Interviewer: What is the target, and where does the binder sit?

Designer: It is ribosome maturation factor RimM from Desulfurobacteriaceae, possibly a single domain of it. A 64-residue minibinder lays a short strand and two helices against a site of strands and loops with several hydrophobic side chains. Every structure and binding effect here is a computed prediction, plausible but unmeasured.

Interviewer: The target sequence is: MKKKGIRAILERRKRKAFDHKDEVMIGKIVGVHGIKGEVKIKPESDIFEKQMEALDLIPVYRGTKREELCVEKLKPYKNLYIVKFKEINDRGEAEERVGGELWIDKNKQVELGEGEFYFSDLIGSKVFTDDGKEVGILKEILEQPAGHIFEVEKSDGSKILIPFISQFVKDVDIENKRIVVSLIEGME

The starting binder, our first incumbent, is: GYARIPEMTPDEARELALFARDLLRFVEDLERDDGMSEEEGRRMLEDGLRLKQERIEAARRARQ

Modelled complex:
Amino acid sequence: MKKKGIRAILERRKRKAFDHKDEVMIGKIVGVHGIKGEVKIKPESDIFEKQMEALDLIPVYRGTKREELCVEKLKPYKNLYIVKFKEINDRGEAEERVGGELWIDKNKQVELGEGEFYFSDLIGSKVFTDDGKEVGILKEILEQPAGHIFEVEKSDGSKILIPFISQFVKDVDIENKRIVVSLIEGME
Amino acid sequence: GYARIPEMTPDEARELALFARDLLRFVEDLERDDGMSEEEGRRMLEDGLRLKQERIEAARRARQ
Repeated sequence: MKKKGIRAILERRKRKAFDHKDEVMIGKIVGVHGIKGEVKIKPESDIFEKQMEALDLIPVYRGTKREELCVEKLKPYKNLYIVKFKEINDRGEAEERVGGELWIDKNKQVELGEGEFYFSDLIGSKVFTDDGKEVGILKEILEQPAGHIFEVEKSDGSKILIPFISQFVKDVDIENKRIVVSLIEGME
Repeated sequence: GYARIPEMTPDEARELALFARDLLRFVEDLERDDGMSEEEGRRMLEDGLRLKQERIEAARRARQ
């Protein structure tokens, strides 16, 4: 086996130290702030602030280490958040956590407001038009900063893209895994 | 992640939907006819949709 191939395999194994099977990533520690233990966190969730405020302890993973940290305060800072954890009290301790990833149990996700849905609650839903015609199954959501797009697979294996906006998505029934859409001429 | 319904005018929504359809067809043609990998196709689709949405937002701001 070539040296390059072995190295790539080992690097993938190192990066996959934890399974995260039933967790979702909500943020990453990308830097430190000040001298009193504050960190800069890049959010990986549109409801990051709500998630951080709702949970008593936040799992933080770095390399082969896992710890649970208690949020003392947080505030927005440009496209990041400045966060103080009770357990991190000086710059050196904060620097030790740079590169840490925040993963939370998907079953402890916060309750969302009206018109807000988790991807895991949406994927797998049957998609229908207003008049009851079956369009297909929502197989994937294309994540976009300005607004997400549904990738729906028809019974014949072909795909249709439906922007996740109120003009097209009319009803979401999470309990029954049903989504109702209103399509315009040409979208199919 | 989670999804929230953004604000968009009906004209902007139509523009995005039809662009997305055309881009998907173009990517699928490349995958079928030119041997582009599914990974490359996904990247092209995501990048094209991002750029299109950025242009729609920029046009909205220019009207305000």

The first round changes the binder's Ala17 to Gln, Glu46 to Asp and Arg50 to Met. What do the originals touch?

Designer: Ala17 rests against target Pro163, Phe168 and Met187, while the other two make backbone hydrogen bonds with target Gln144. The variant ranks far lower. Gln17 adds target Ile184, Met50 keeps its bond and Asp46 loses its own. A polar amide may suit that hydrophobic patch poorly.

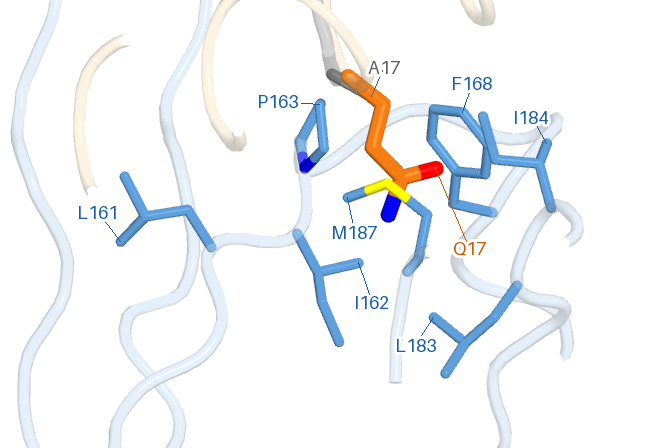
Ala17 to Gln near target Pro163, Phe168 and Met187, with the old side chain gray, the new one orange and target residues blue. Here and below, any dashes link polar atoms that lie close in one sampled model; the description keeps to bonds found in a majority of the models.

Interviewer: What about Glu28 to Met, Arg42 to Glu and Glu57 to Asp?

Designer: Arg42 forms salt bridges with target Glu140 and Glu151; the two glutamates only graze the target. The predicted loss is large, with no reliable placement of the binder. Putting an acid beside two target acids is a likely cause.

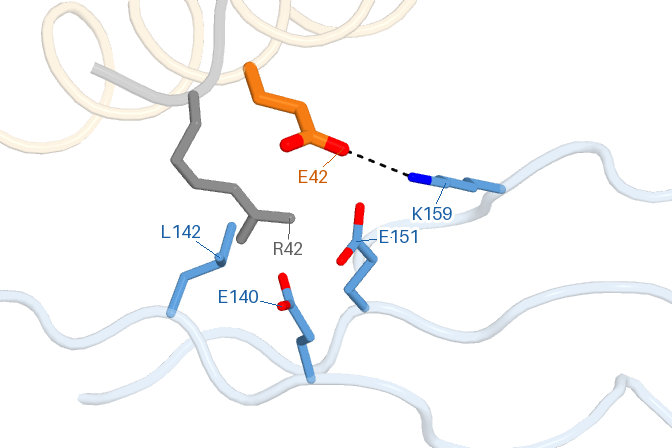
Arg42 to Glu, with target Glu140, Glu151 and Lys159.

Interviewer: And Leu18 to Met with Leu24 to Val?

Designer: Leu18 meets target Gly186, and Leu24 covers target Lys159 and Leu161. The modelled interface deteriorates sharply. Met18 adds target Ile184 and Met187, but Val24 no longer reaches Lys159. Valine's shorter reach and weaker helix preference may both matter.

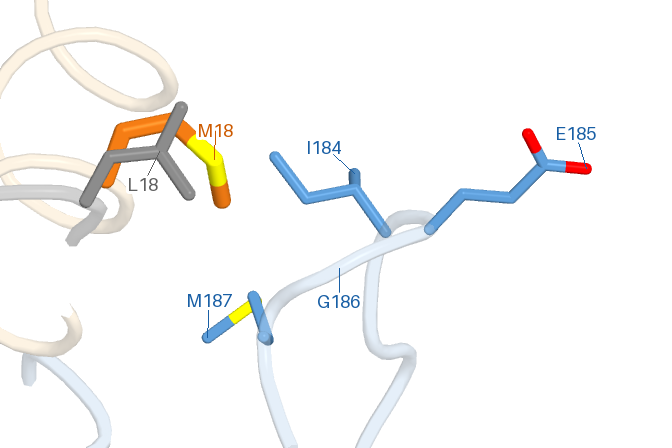
Leu18 to Met, with target Ile184, Gly186 and Met187.

Interviewer: How do Ile5 to Phe and Pro10 to Asn fare?

Designer: Ile5 lies along target Phe164, Ile165 and Ser166, and Pro10 brushes target Gln167. This pair ranks higher and becomes the incumbent. Phe5 also reaches target Gly115 and Val169, while Asn10 stays peripheral. The wider coverage may help, though neither substitution is tested alone.

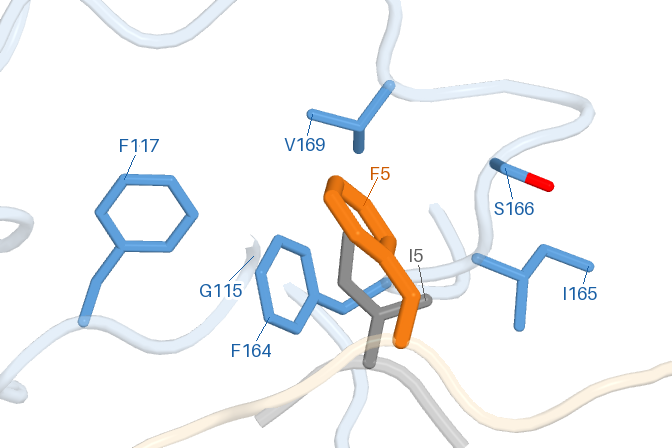
Ile5 to Phe, with target Gly115, Phe164 and Val169.

Interviewer: In the binder's strand, what of Ala3 to Leu and Arg4 to Ile?

Designer: Ala3 pairs its backbone with target Phe117 and touches Phe119 and Phe164 there; Arg4 has a salt bridge to target Glu116. The change is predicted to weaken binding. Leu3 contacts more hydrophobic residues, but Ile4 cannot keep the bridge. Crowding or the lost charge could be responsible.

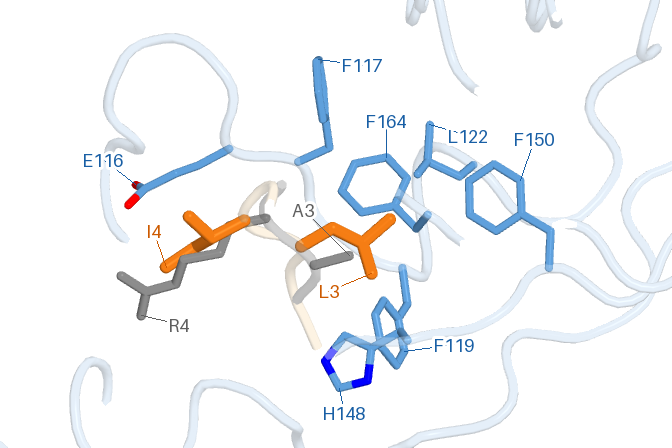
Ala3 to Leu and Arg4 to Ile, with target Glu116, Phe117 and Phe119.

Interviewer: Suppose we take Tyr2 to Arg and Arg42 to Leu?

Designer: Tyr2 leans on target Glu116 and Tyr118, with a backbone hydrogen bond to target His148, and Arg42 holds its salt bridges. The result is a predicted loss. Both new residues hardly reach the target, and the missing bridges probably contribute.

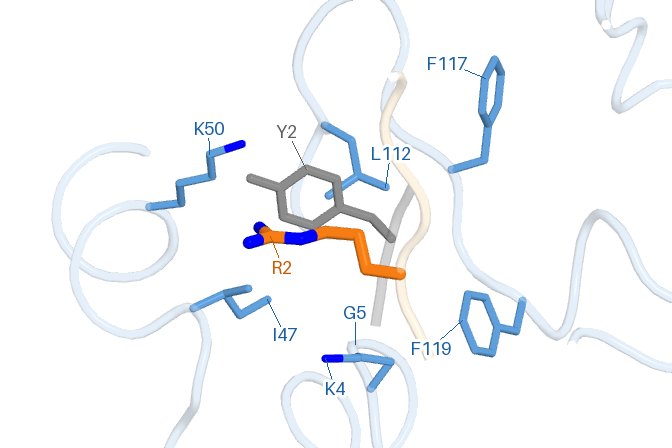
Tyr2 to Arg, with target Ile47, Leu112 and Phe117.

Interviewer: Then Ala3 to Val with Glu28 to Arg?

Designer: Ala3 sits by the target phenylalanines, and Glu28 skims target Lys159. The design ranks lower. Val3 keeps the strand pairing and adds contacts, including target Ile141 and His148, while Arg28 remains marginal. Position 3 may prefer a small residue, though a positive charge near Lys159 could also cost something.

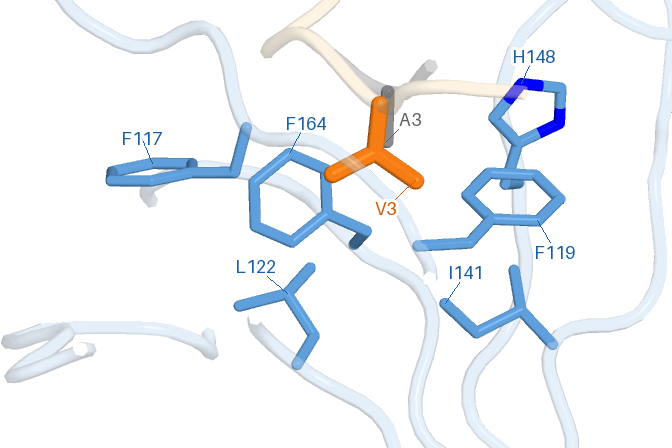
Ala3 to Val, with target Phe117, Phe119 and Phe164.

Interviewer: What follows from Phe5 to Trp, Ala20 to Lys and Arg21 to Tyr?

Designer: Phe5 spans target Gly115 and Val169, Ala20 faces target Leu161, and Arg21 hydrogen-bonds to the backbone of target Gly186. The variant ranks much lower, and its position on the target is uncertain. Extra bulk at close contacts may be the trouble.

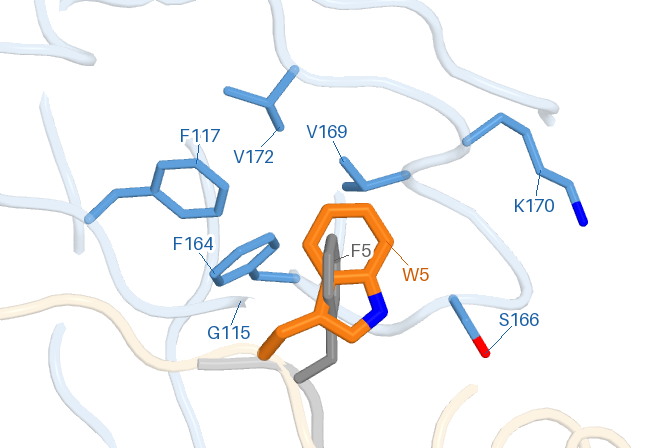
Phe5 to Trp, with target Gly115, Phe164 and Val169.

Interviewer: How about Arg4 to Tyr and Asn10 to Ser?

Designer: Arg4 bridges to target Glu116, and Asn10 just reaches target Gln167. The ranking is essentially unchanged, so the incumbent stays. Tyr4 still lies against Glu116, and Ser10 is equally peripheral. That salt bridge appears dispensable, at least in this combination.

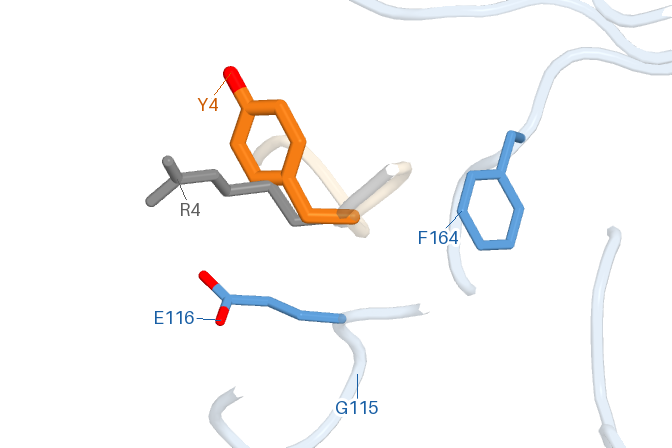
Arg4 to Tyr, with target Gly115, Glu116 and Phe164.

Interviewer: Consider Tyr2 to Phe, Leu16 to Pro and Arg50 to Gln.

Designer: Tyr2 touches target Glu116 and Tyr118, Leu16 covers target Pro163, and Arg50 bonds to target Gln144. This is predicted to weaken binding greatly. Phe2 trades Tyr118 for target Ile47, Gln50 keeps its bond, and Pro16 has no lasting contact. Proline lacks a backbone NH and probably disrupts the first helix.

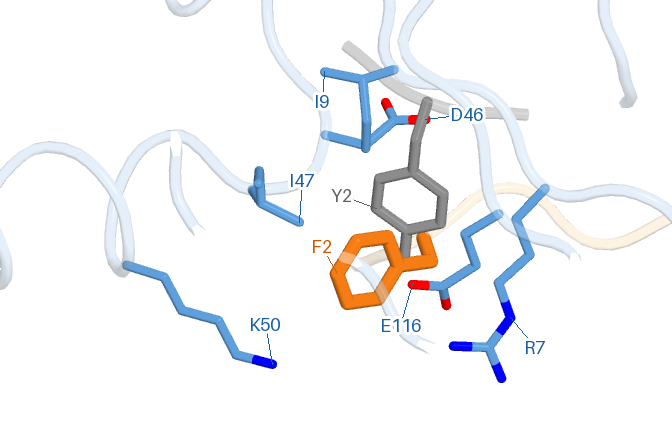
Tyr2 to Phe, the old binder overlaid on the new pose, with target Ile47 and Glu116.

Interviewer: And Tyr2 to Trp, Arg25 to Lys and Leu45 to Phe?

Designer: Tyr2 lies by target Tyr118, Arg25 grazes target Glu188, and Leu45 fits against target Leu142 and Leu161. A large predicted loss follows, without a trustworthy pose. The bigger rings may not fit, but there are no contacts to confirm that.

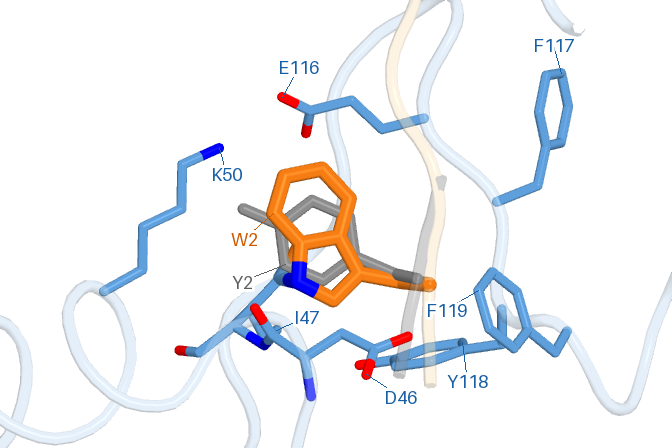
Tyr2 to Trp, with target Ile47, Glu116 and Tyr118.

Interviewer: What happens with Phe5 to Tyr, Arg21 to Phe and Arg50 to Leu?

Designer: Phe5 touches target Gly115 and Val169, Arg21 bonds to target Gly186, and Arg50 to target Gln144. The modelled interface deteriorates badly. Tyr5 leaves Gly115 but hydrogen-bonds to Val169's backbone, and Leu50 retains its bond. Phe21 cannot donate arginine's hydrogen bond, which may be part of the cost.

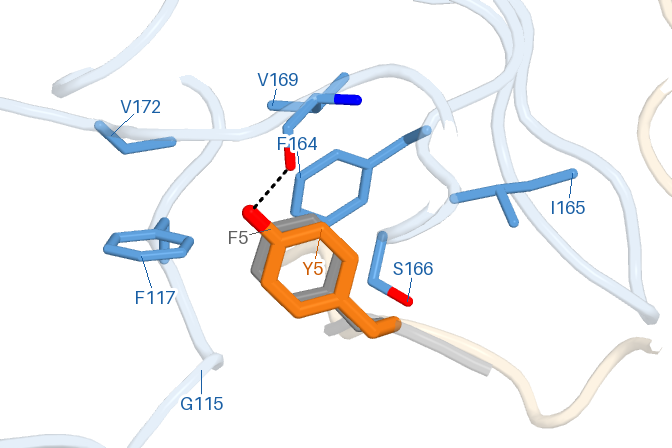
Phe5 to Tyr, with target Gly115, Phe164 and Val169.

Interviewer: What does Ala20 to Asn with Gln53 to Glu do?

Designer: Ala20 meets target Leu161, and Gln53 hydrogen-bonds to the backbone of target Gly147. The pair ranks far below the incumbent. Asn20 still touches Leu161 and Glu53 adds a bond to target Ala146, but binder Leu45 loses both target leucines. A larger, polar residue at 20 may disturb that hydrophobic cluster.

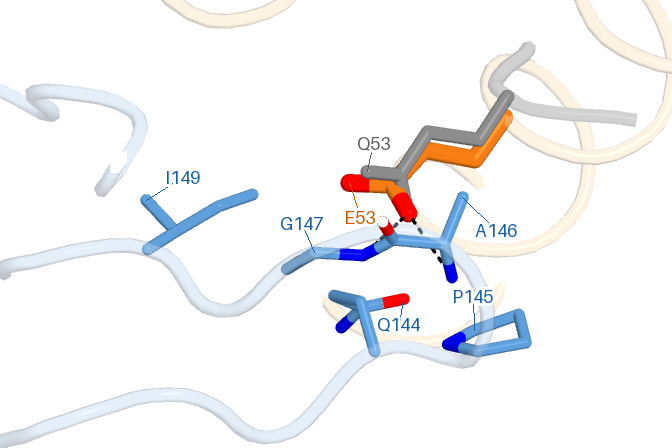
Gln53 to Glu, with target Gln144, Ala146 and Gly147.

Interviewer: Take Asn10 to Lys and Leu49 to Phe.

Designer: Asn10 is at the rim, and Leu49 contacts target Gln144 and Ile149. Binding is predicted to weaken. Lys10 stays at the rim, while Phe49 spreads onto target Leu142 and Leu161, and binder Leu45 loses Leu161. The ring may be displacing its neighbor.

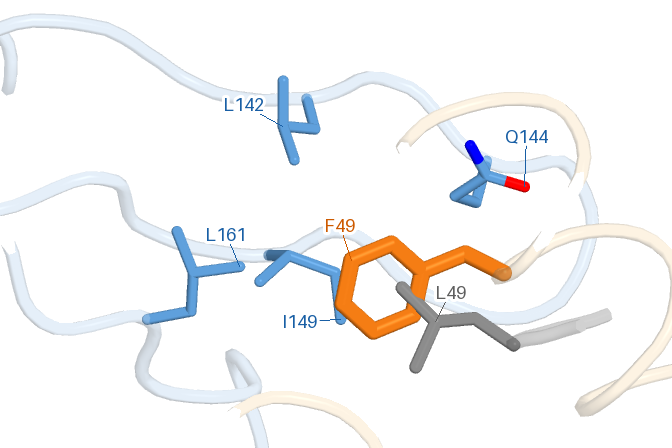
Leu49 to Phe, with target Leu142, Ile149 and Leu161.

Interviewer: How does the design respond to Phe5 to Leu and Ala17 to Trp?

Designer: Phe5 rests along the target loop around Ile165, and Ala17 against target Pro163, Phe168 and Met187. There is a steep predicted loss. Leu5 ends up by target Lys3 and Lys4, Trp17 loses Pro163, and binder Leu18 and Arg21 let go of target Gly186. Tryptophan probably wedges the helix away.

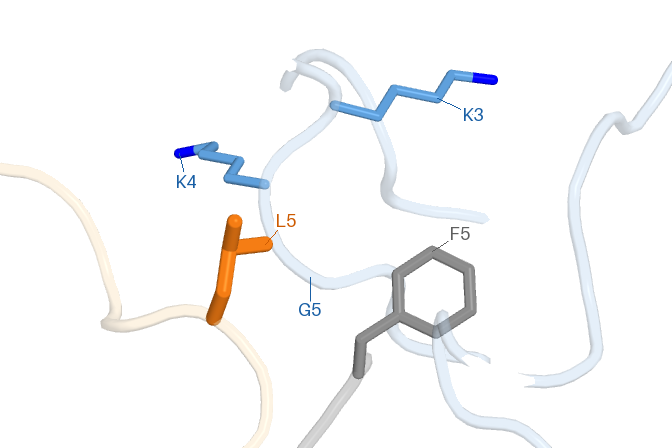
Phe5 to Leu, the old binder overlaid on the new pose, with target Lys3 and Lys4.

Interviewer: And with Ala3 to Pro and Leu49 to Trp?

Designer: Ala3 pairs with target Phe117, and Leu49 sits on target Gln144 and Ile149. It ranks much lower. The binder shifts, Pro3 touches only target Asp46, and Trp49 adds target Pro163 while binder Leu45 loses both target leucines. Proline likely breaks the strand pairing, and tryptophan may crowd the helix contact.

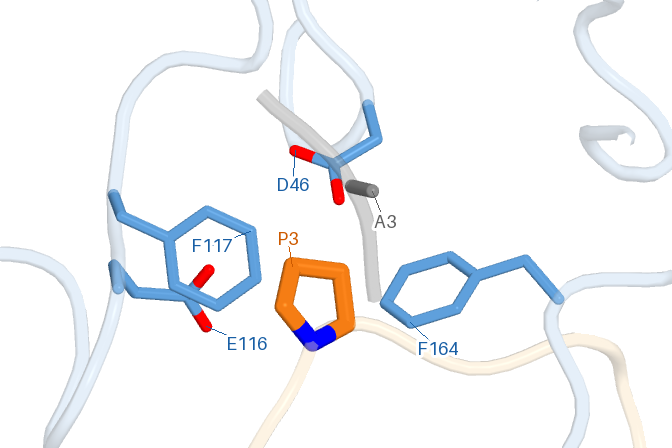
Ala3 to Pro, the old binder overlaid on the new pose, with target Asp46 and Phe117.

Interviewer: What about Tyr2 to Ser and Phe5 to Thr?

Designer: Tyr2 lies on target Glu116 and Tyr118, and Phe5 reaches from target Gly115 to Val169. The design ranks about level, and the incumbent is kept. Ser2 only brushes target Asp46, and Thr5 retains just target Ile165. The contacts don't explain this tolerance, but neither ring seems essential.

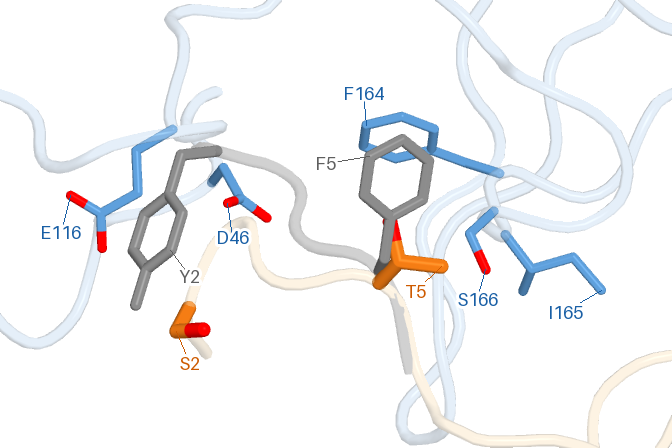
Tyr2 to Ser and Phe5 to Thr, the old binder overlaid on the new pose, with target Glu116 and Ile165.

Interviewer: And Phe5 to Ile, Pro6 to Ala and Asp34 to Glu?

Designer: Phe5 covers target Gly115 and Val169, Pro6 touches target Ile165, and Asp34 makes no stable contact. The modelled interface improves, giving a new incumbent. Ile5 keeps the ring's contacts and adds a backbone hydrogen bond with Gly115. Ala6 bonds backbone to backbone with target Phe164 and Ser166, while Glu34 stays clear. Replacing proline frees an NH, which plausibly helps, although no round isolates it.

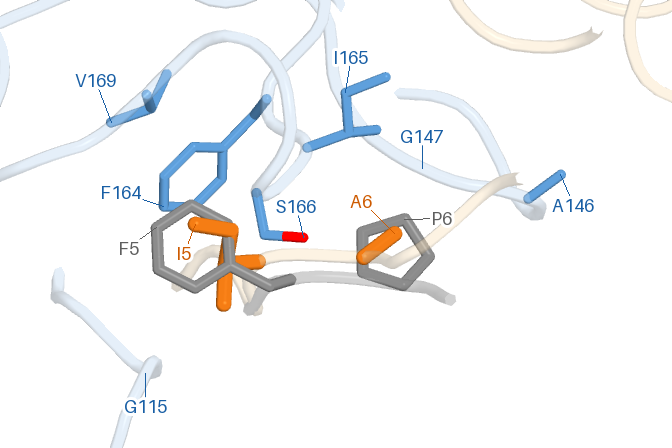
Phe5 to Ile and Pro6 to Ala, with target Gly115, Phe164 and Ser166.

Interviewer: Which design is best overall?

Designer: That one, which ranks far above the start with a confidently predicted interface. It carries Ala6, Asn10 and Glu34, with position 5 back to isoleucine.

Its sequence is: GYARIAEMTNDEARELALFARDLLRFVEDLERDEGMSEEEGRRMLEDGLRLKQERIEAARRARQ

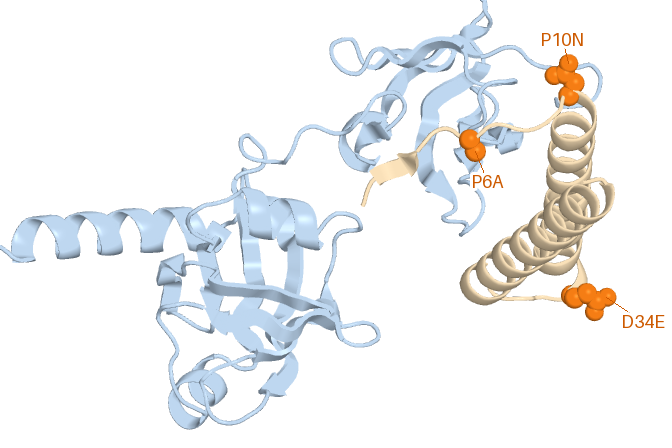
The final complex, target pale blue and binder pale orange, with side chains that differ from the start as orange spheres.

Interviewer: So what does this target want from a binder?

Designer: The predictions favor backbone pairing at the binder's N-terminus: Gly1, Ala3, Ile5 and Ala6 bond with target Phe119, Phe117, Gly115, Phe164 and Ser166. Position 3 does best small, and 5 accepts Ile or Phe. In the helices, they favor alanines at 17 and 20, and leucines at 16, 24, 45 and 49, against the hydrophobic surface around target Leu142, Ile149, Leu161 and Pro163. Polar anchors complete the fit: Arg42 at target Glu140 and Glu151, Arg21 at target Gly186, and Glu46, Arg50 and Gln53 along the target loop from Gln144 to Gly147.

Positions 2, 4 and 10 tolerate some variation. Because the substitutions come in groups, individual blame is inferred, but the predictions argue against proline at 3 or 16, larger residues at 17 or 20, aromatics at 21, 45 or 49, and removing the positive charge at 42.